The target is a bacterial family 2 glycosyl transferase.

Target sequence: MEKLTVIIPSKDESHNMEGVLESVKWADEILVVDSFSSDDTVAISRKYTDRILEHEYENSAAQKNWAIPQALHDWILLVDADERVTPELKDEIQQVLSGSPEHEGYWIKRENHFMGKRVKYGGMVGDKVIRLFTKSARYEDRKVHAEVIINGSVGELGGKLKHNSYKDLGHYIGKINRYSRWSAMDKNGSTGYIGFFHVIIKPGFKFFQFYILKRGFLDGFVGLVLASLSAYTILLRYIQMWELRRTKGNS

Starting nanobody, numbered sequentially along the chain: QVQLQESGGGLVQPGGSLRLSCAASGFTFSSYIMSWVRQAPGEGREWVSDISKKGEITFYADSVKGRFTIARDNVKNTLYLLMDSLKSDDTAVYYCARFNLKLDPFYDDAYDHWGQGTQVTVSS

Structure prediction before any mutation:
């Protein structure tokens, strides 16, 4: 049976730490790599592990590559502070490690959550990442979106990581507003007259695409909310574009 | 390899001023919208300001509007944040971030690259 080290990089994640640590407390080792948090992140982590290392953050890949050789065990599960290991994923990882693992690394799908509910449909399909791998693996030398390099075969697990990036509705609306403002400016040069097509048809089609074609209705009320917010983003883009053309630099 | 390096942070008295700089390399700086984002102890990241590709259009969070000025120099590939009338609640780590309109704002903050941050402390 192979033993497992779970590595959790952290910086000022006190609101997330209890959740991620509870989801991995079954591991043989929990290694928290903290980038000198100023909140309760480290204090919360001490309730779950005495393996807390401090390391100055350069970038995500560098932090993870520094952390991997510090693990006590040959198998690594890398989990971000805003993720949670599902019971199904836990059981599957333990099954893989109880025998001779067939692969040197494993893809794990992330499932997205919005307002505490799982989102399976619409435009919010989760990604997959390699997060279970041998200690010899290293992340590529990139500052953002680096992938881990596996020398050997890569399998795929059916269990999922929960990814909970939603804070509250006000915060989310703020993100939409900033995004749609810049989207309006980006598309202003390629957009003709702003009229019925842009204000009604395009947002309506976005709603239809998300809710009906991509089956967002199967997510219940949350699916309806997301489809409506997705359509609102398009509507807001063109209203902001119209306002920009009338006032130049309206902030 | 995109690199963003903040500097200019430090300790300042209330009512004081600071100028933050962010040196950019590894990409065509003038092709990207740039942002400042801050994180106070025990809090999540808070958007501070955005600036357009050419520097002609700026936006500010309500908490800093009228006190902070974002600017860029596309010849020197440098982003700036001029902070005036500083308050104790401006104490935070300030990050330079590159905006990416192709990212999904639902799951991402629309930033694909971040600097390491520079500490600003306003003593009260």
């Amino acid at each position: 049976m192979e033993k497992l080290t779970v590595i959790i990089p952290s910086k000022d994640e006190s609101h997330n730490m209890e959740g991620v640590l509870e989801s991995v407390k079954w591991a043989d080792e929990i290694l928290v790599v903290d980038s000198f948090s100023s909140d309760d992140t480290v204090a919360i982590s001490r309730k779950y592990t005495d393996r807390i290392l401090e390391h100055e953050y350069e970038n995500s890949a560098a932090q993870k590559n520094w952390a991997i050789p510090q693990a006590l065990h040959d198998w690594i599960l890398l989990v971000d502070a805003d993720e949670r290991v599902t019971p199904e994923l836990k059981d599957e990882i333990q099954q893989v490690l109880s025998g001779s693992p067939e692969h040197e690394g494993y893809w794990i799908k992330r499932e997205n959550h919005f307002m505490g509910k799982r989102v399976k449909y619409g435009g919010m399909v989760g990604d997959k990442v390699i997060r279970l791998f041998t200690k010899s693996a290293r992340y590529e030398d990139r500052k953002v979106h680096a992938e881990v390099i596996i020398n050997g075969s890569v399998g795929e697990l059916g269990g999922k990581l929960k990814h909970n990036s939603y804070k509250d509705l006000g915060h989310y609306i703020g993100k939409i507003n900033r995004y749609s403002r810049w989207s309006a400016m980006d598309k202003n040069g390629s957009t003709g007259y702003i009229g019925f097509f842009h204000v009604i048809i395009k947002p309506g089609f976005k709603f239809f695409q998300f809710y009906i074609l991509k089956r967002g209705f199967l997510d219940g009320f949350v699916g309806l909310v997301l489809a409506s917010l997705s359509a609102y983003t398009i509507l807001l883009r063109y209203i902001q574009m119209w306002e920009l053309r009338r006032t130049k630099g309206n902030s | 390899q995109v690199q963003l390096q903040e500097s200019g942070g430090g300790l300042v008295q209330p009512g004081g001023s600071l100028r933050l700089s962010c040196a950019a390399s590894g990409f065509t700086f003038s092709s990207y919208i740039m942002s400042w984002v801050r994180q106070a102890p025990g809090e999540g990241r808070e958007w501070v300001s955005d600036i357009s590709k050419k520097g002609e259009i700026t936006f500010y969070a309500d908490s800093v509007k009228g006190r902070f000025t974002i600017a860029r120099d596309n010849v020197k590939n440098t982003l700036y944040l001029l902070m005036d009338s500083l308050k104790s609640d401006d104490t935070a780590v300030y990050y330079c971030a590159r905006f990416n309109l192709k990212l999904d704002p639902f799951y991402d903050d629309a930033y694909d690259h971040w600097g390491q941050g520079t500490q600003v402390t306003v003593s009260s």

All structures and binding outcomes described here were computed, not measured.

The first round tried D50E+D104P, and in the prediction the variant looked like a worse binder than the starting design. Binder Asp50, in CDR2, had hydrogen-bonded to and rested against target Trp182, while Asp104, in CDR3, only grazed target Gly123 and Met124. The variant could not be placed reliably, so either the longer acid or the stiffer loop may have been responsible.

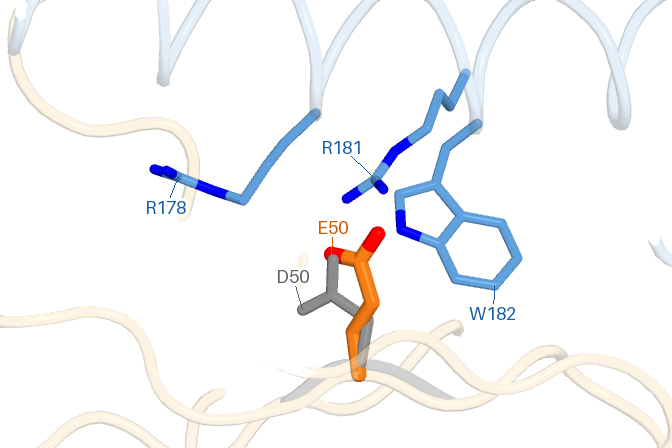
D50E laid onto the earlier pose, with the old side chain gray, the new one orange, and target Arg178, Arg181 and Trp182 blue. The close-ups each come from a single predicted structure, whose polar contacts are dashed; the text follows the consensus of the predictions, so the two can differ.

Round two made K53L+F106G, for which affinity was expected to decrease. Binder Lys53 had formed a salt bridge with target Asp186, and Phe106 had lain against target Met124 and Tyr172. No dependable pose emerged, but leucine cannot pair with an acid and glycine has no ring to bury, so either loss could have mattered. The starting design stayed.

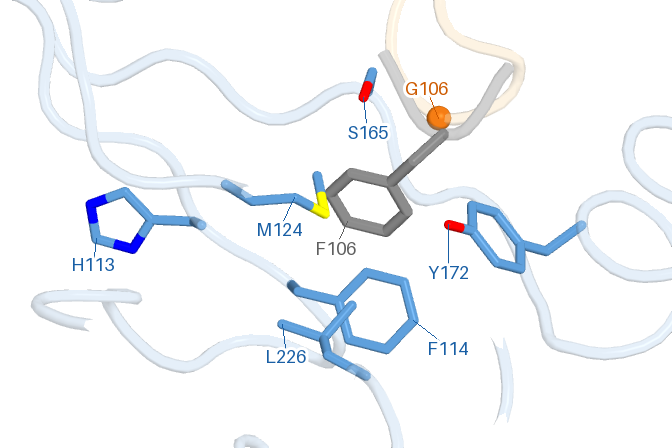
F106G with target His113, Phe114, Met124, Ser165, Tyr172 and Leu226.

Next came T58H+F99L+D108N, which seemed to help predicted binding. In CDR3, Phe99 had touched target Tyr179 and Trp182, whereas Leu99 kept only Trp182. Binder position 58 made no lasting contact in either form, and position 108 gave up a faint touch on target Lys175. The nanobody shifted, its Asp50 gaining a salt bridge with target Arg181 and its Asp112 and His113 reaching target Val144 and Lys143. A smaller residue at 99 may have allowed this, though no swap was tested alone. All three were carried forward.

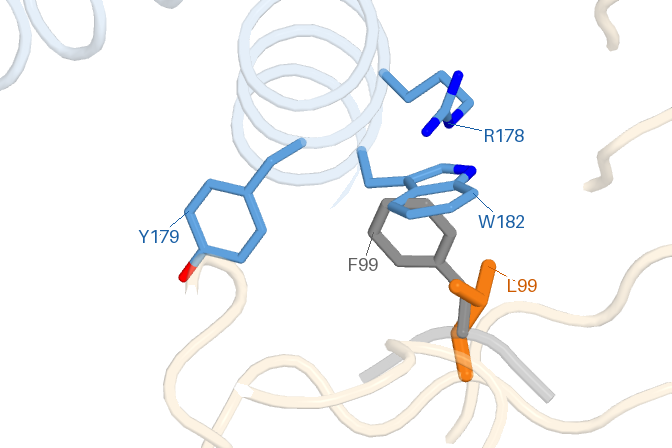
F99L with target Arg178, Tyr179 and Trp182.

In the L99F+Y111F variant of round four, the modelled interaction was greatly weakened relative to the best design so far. Binder Leu99 and Tyr111 had both leaned on target Trp182, and the variant found no convincing position. Restoring a ring at 99 may have crowded that spot, but the loss of the hydroxyl at 111 could also have contributed. Neither swap was kept.

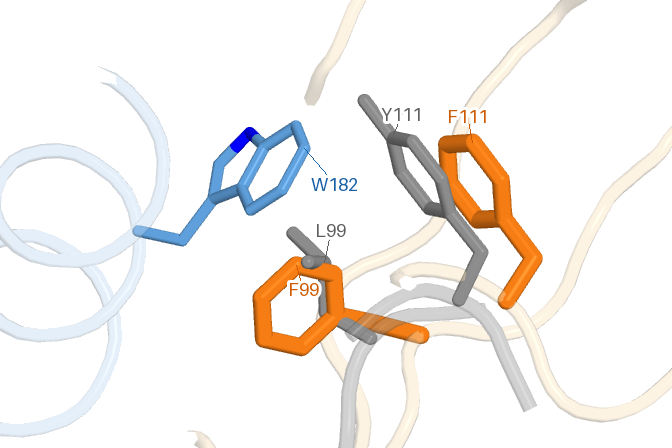
L99F+Y111F with target Trp182.

Round five's H58T+A110G variant looked, as modelled, like neither a better nor a worse binder than the best design so far. Binder position 58 again had no steady partner. Ala110 had touched target Trp182, while Gly110 instead made a backbone hydrogen bond to target Tyr179. In the shifted pose, binder Asn108 also bonded to that tyrosine, but the contacts with target Val144 and Lys143 gained in round three disappeared. Gains and losses may have cancelled, and the pair was set aside.

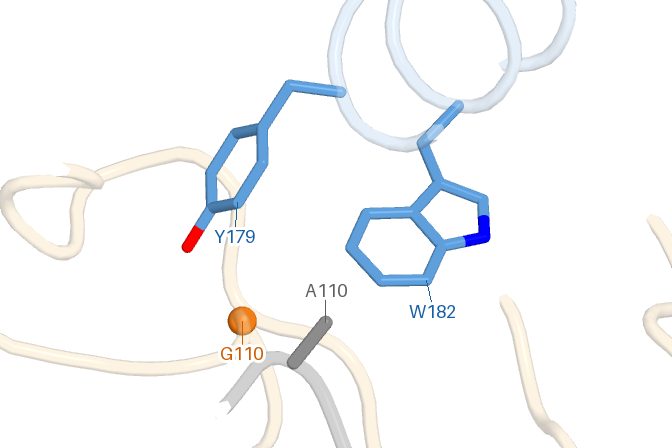
A110G with target Tyr179 and Trp182.

With N108D alone, in round six, affinity was predicted to increase. Binder Asn108 had held no steady contact, whereas the restored aspartate made a backbone hydrogen bond to target Tyr179, as did nearby binder Ala110. Since these bonds involved the backbone, the charge probably acted indirectly, perhaps by settling the loop near positively charged target Lys175. This became the best design so far.

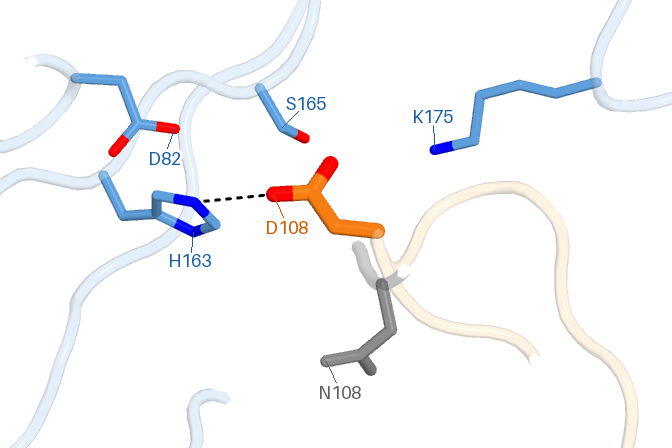
N108D with target Asp82, His163, Ser165 and Lys175.

Round seven introduced P105V+D112E, which seemed to hurt computed binding. Like the proline before it, binder Val105 made a backbone hydrogen bond to target Lys175 and sat against Lys175 and Tyr179. Either acid at binder position 112 merely brushed target Val144. The contacts did not explain the decline, and the swaps were dropped.

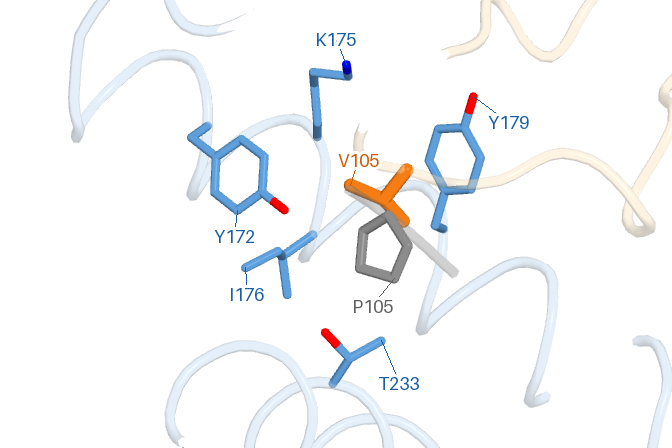
P105V with target Tyr172, Lys175, Ile176, Tyr179 and Thr233.

In round eight's P105V+A110G+D112E variant, the predicted interaction was greatly weakened. Binder Pro105 had engaged target Lys175 and Tyr179, Ala110 had engaged target Tyr179 and Trp182, and Asp112 had skimmed target Val144, but now no reliable pose was found. Only the glycine distinguished this from round seven, so it appeared costly in this company. Removing a proline while adding a glycine may have left CDR3 too flexible. The variant was discarded.

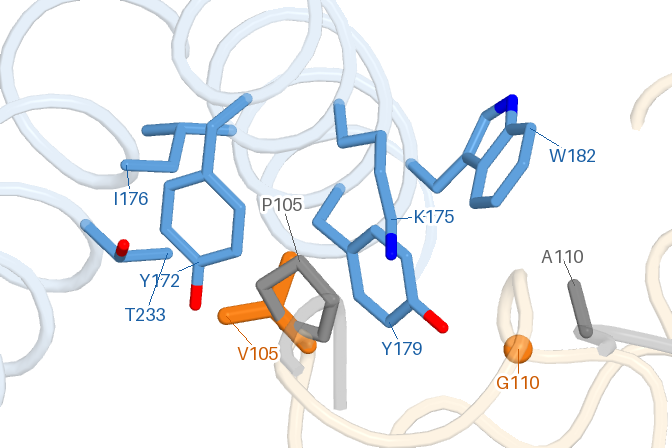
P105V+A110G with target Tyr172, Lys175, Ile176, Tyr179, Trp182 and Thr233.

The I33D variant of round nine looked like a worse binder in the prediction. In CDR1, Ile33 had covered target Trp182, Met185 and Asp186. Aspartate retained only the Met185 packing and brought its negative charge close to Asp186. The pose moved, and binder Asp50 lost its hold on target Trp182. Repulsion and lost hydrophobic surface probably outweighed new contacts with target Asn188, and isoleucine stayed.

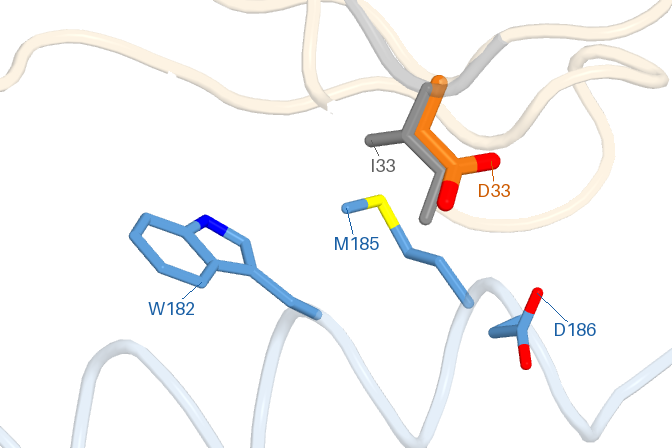
I33D with target Trp182, Met185 and Asp186, the old binder laid onto the new pose.

For P105F+Y111L, in round ten, affinity was expected to fall. Binder Phe105 reached target Ile176 and kept Tyr179, but lacked proline's backbone hydrogen bond and packing with target Lys175. Binder Tyr111 had rested on target Trp182, whereas leucine only grazed target Val144. The backbone bond from binder Ala110 to target Tyr179 also vanished, suggesting that the pair unsettled the loop. Neither swap was retained.

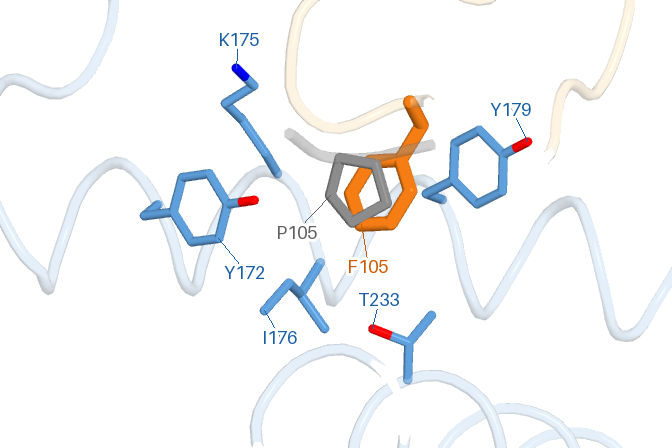
P105F with target Tyr172, Lys175, Ile176, Tyr179 and Thr233.

Round eleven brought P105W+A110L, which seemed to hurt modelled binding severely. Binder Trp105 preserved the backbone bond to target Lys175 and lay against target Ile176 and Tyr179. Binder Leu110 touched target Lys175 and Tyr179 but, unlike alanine, missed Trp182. Both binder positions 108 and 110 lost their backbone bonds to that tyrosine, so the added bulk may have held the main chain away from it. The pair was rejected.

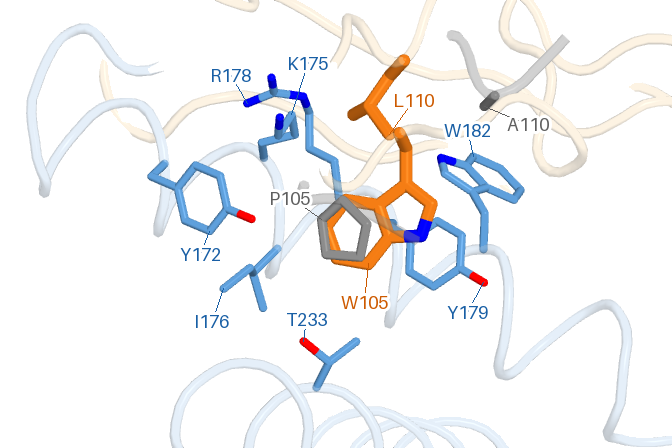
P105W+A110L with target Tyr172, Lys175, Ile176, Arg178, Tyr179, Trp182 and Thr233.

In the K53I+L103G+Y111R variant of round twelve, the computed interaction was much weakened. Binder Ile53 still touched target Asp186 but could not replace lysine's salt bridge. Binder position 103 only skimmed target Tyr179 before and after, while Arg111 traded tyrosine's packing with target Trp182 for a marginal touch on target His145. Backbone bonds from binder positions 105, 108 and 110 were lost too. The damage probably had several sources, and nothing was carried forward.

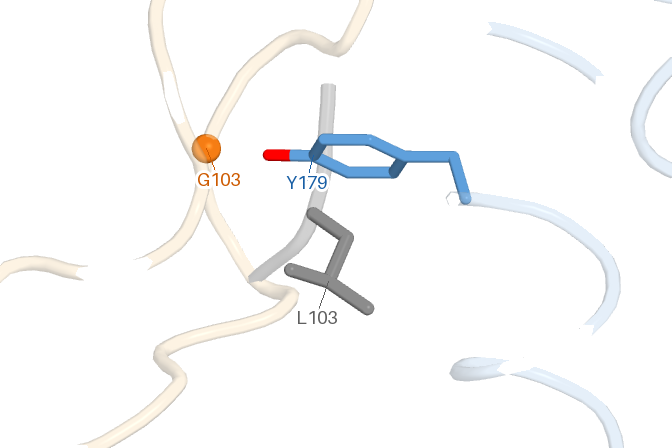
L103G with target Tyr179, the old binder laid onto the new pose.

Round thirteen's L99V+A110G variant looked, in the prediction, like a better binder than the best design so far. Binder Val99 maintained leucine's contact with target Trp182. Gly110 gave up alanine's packing against target Tyr179 and Trp182 but preserved the backbone bond to Tyr179. Elsewhere, framework Gln39 gained hydrogen bonds to target Asp12 and Ser38, and binder Ser52 met target Met185. Smaller side chains may have let the nanobody settle more broadly, although neither swap could be credited alone. Both were kept.

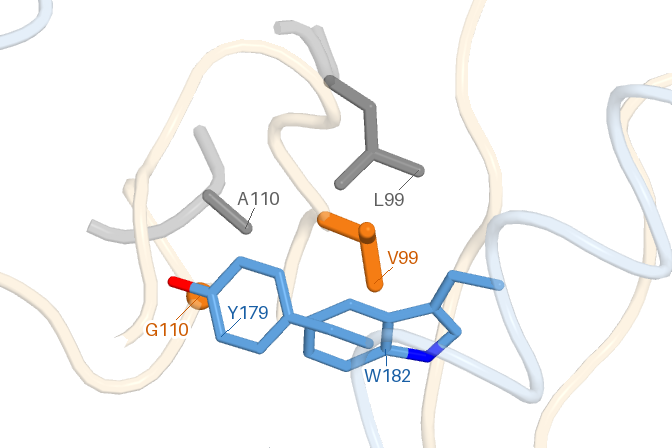
L99V+A110G with target Tyr179 and Trp182.

With D50M+I57L, in round fourteen, affinity was predicted to drop sharply. Binder Asp50 had combined a salt bridge to target Arg181, a hydrogen bond to Trp182 and contact with Met185. Binder Ile57 had fitted against target Met185, Asn188 and Leu244. No trustworthy pose remained. Methionine's inability to reproduce those polar bonds was a likely cause, though the altered branching at 57 may have contributed. The swaps were abandoned.

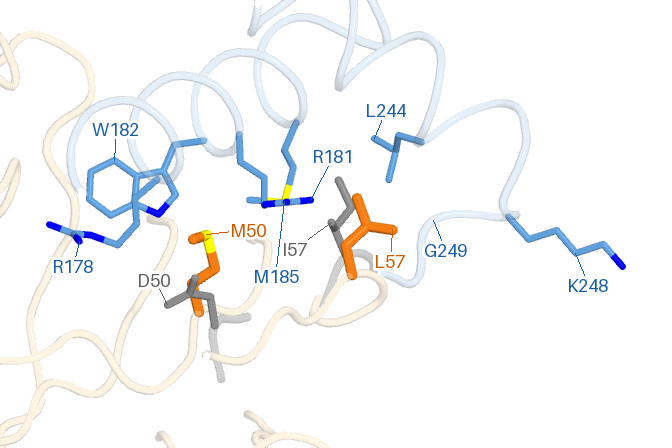
D50M+I57L with target Arg178, Arg181, Trp182, Met185, Leu244, Lys248 and Gly249.

Round fifteen tested F59P+V99L+Y111F, which seemed to hurt predicted binding badly. Binder Phe59 had lain across target Arg181 and Met185, whereas proline made no stable contact. Binder Leu99 and Phe111 still met target Trp182, like their predecessors, but the pose shifted and the framework's hydrogen bonds to target Asp12 and Ser38 disappeared. Proline may have distorted CDR2 besides removing an aromatic surface, though its effect was not isolated. None of these swaps was adopted.

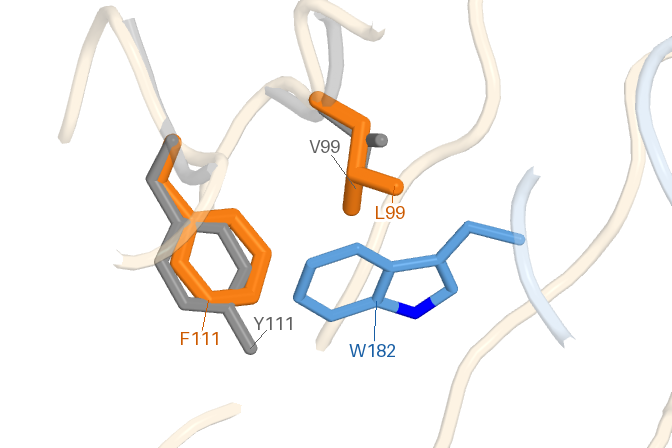
V99L+Y111F with target Trp182, the old binder laid onto the new pose.

The best design overall came from round thirteen and differed from the start by T58H+F99V+A110G. It was predicted to bind far better than the start, with moderate confidence in its interface.

Its sequence: QVQLQESGGGLVQPGGSLRLSCAASGFTFSSYIMSWVRQAPGEGREWVSDISKKGEIHFYADSVKGRFTIARDNVKNTLYLLMDSLKSDDTAVYYCARVNLKLDPFYDDGYDHWGQGTQVTVSS

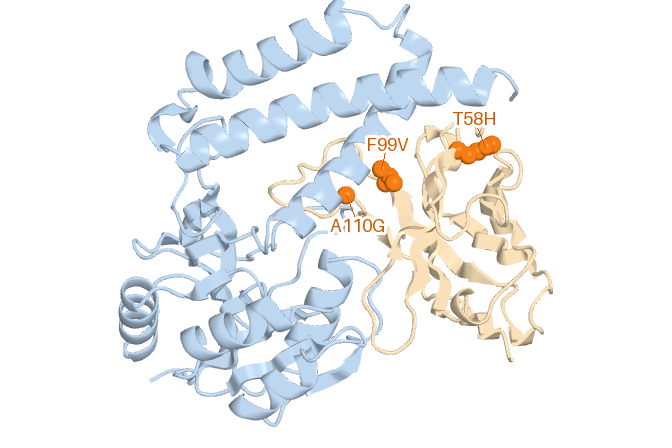
The whole final complex, target pale blue and binder pale orange, with side chains that differ from the start as orange spheres.

The predictions favored a binder that gripped the target's helical face from Lys175 to Asp186. Its charged residues were matched by a short acid at binder position 50, serving target Arg181 and Trp182, and a lysine at 53, facing target Asp186. Hydrophobic binder residues Ile33, Ile57 and Phe59 covered target Met185, while Val99, Leu101 and Tyr111 surrounded target Trp182, with the better designs carrying an aliphatic residue at 99. In CDR3, Pro105, Asp108 and a small residue at 110 supported backbone bonds to target Lys175 and Tyr179. Binder Phe106 occupied a neighboring hydrophobic patch, and the framework added polar contacts at the edge.

The predictions disfavored an acid at binder position 33, beside target Asp186. On the less certain evidence of combined swaps, they also argued against replacing binder Asp50, Lys53, Phe59, Pro105, Phe106 or Tyr111, adding bulk at 105 and 110, or placing glycine at 110 once the proline at 105 was gone.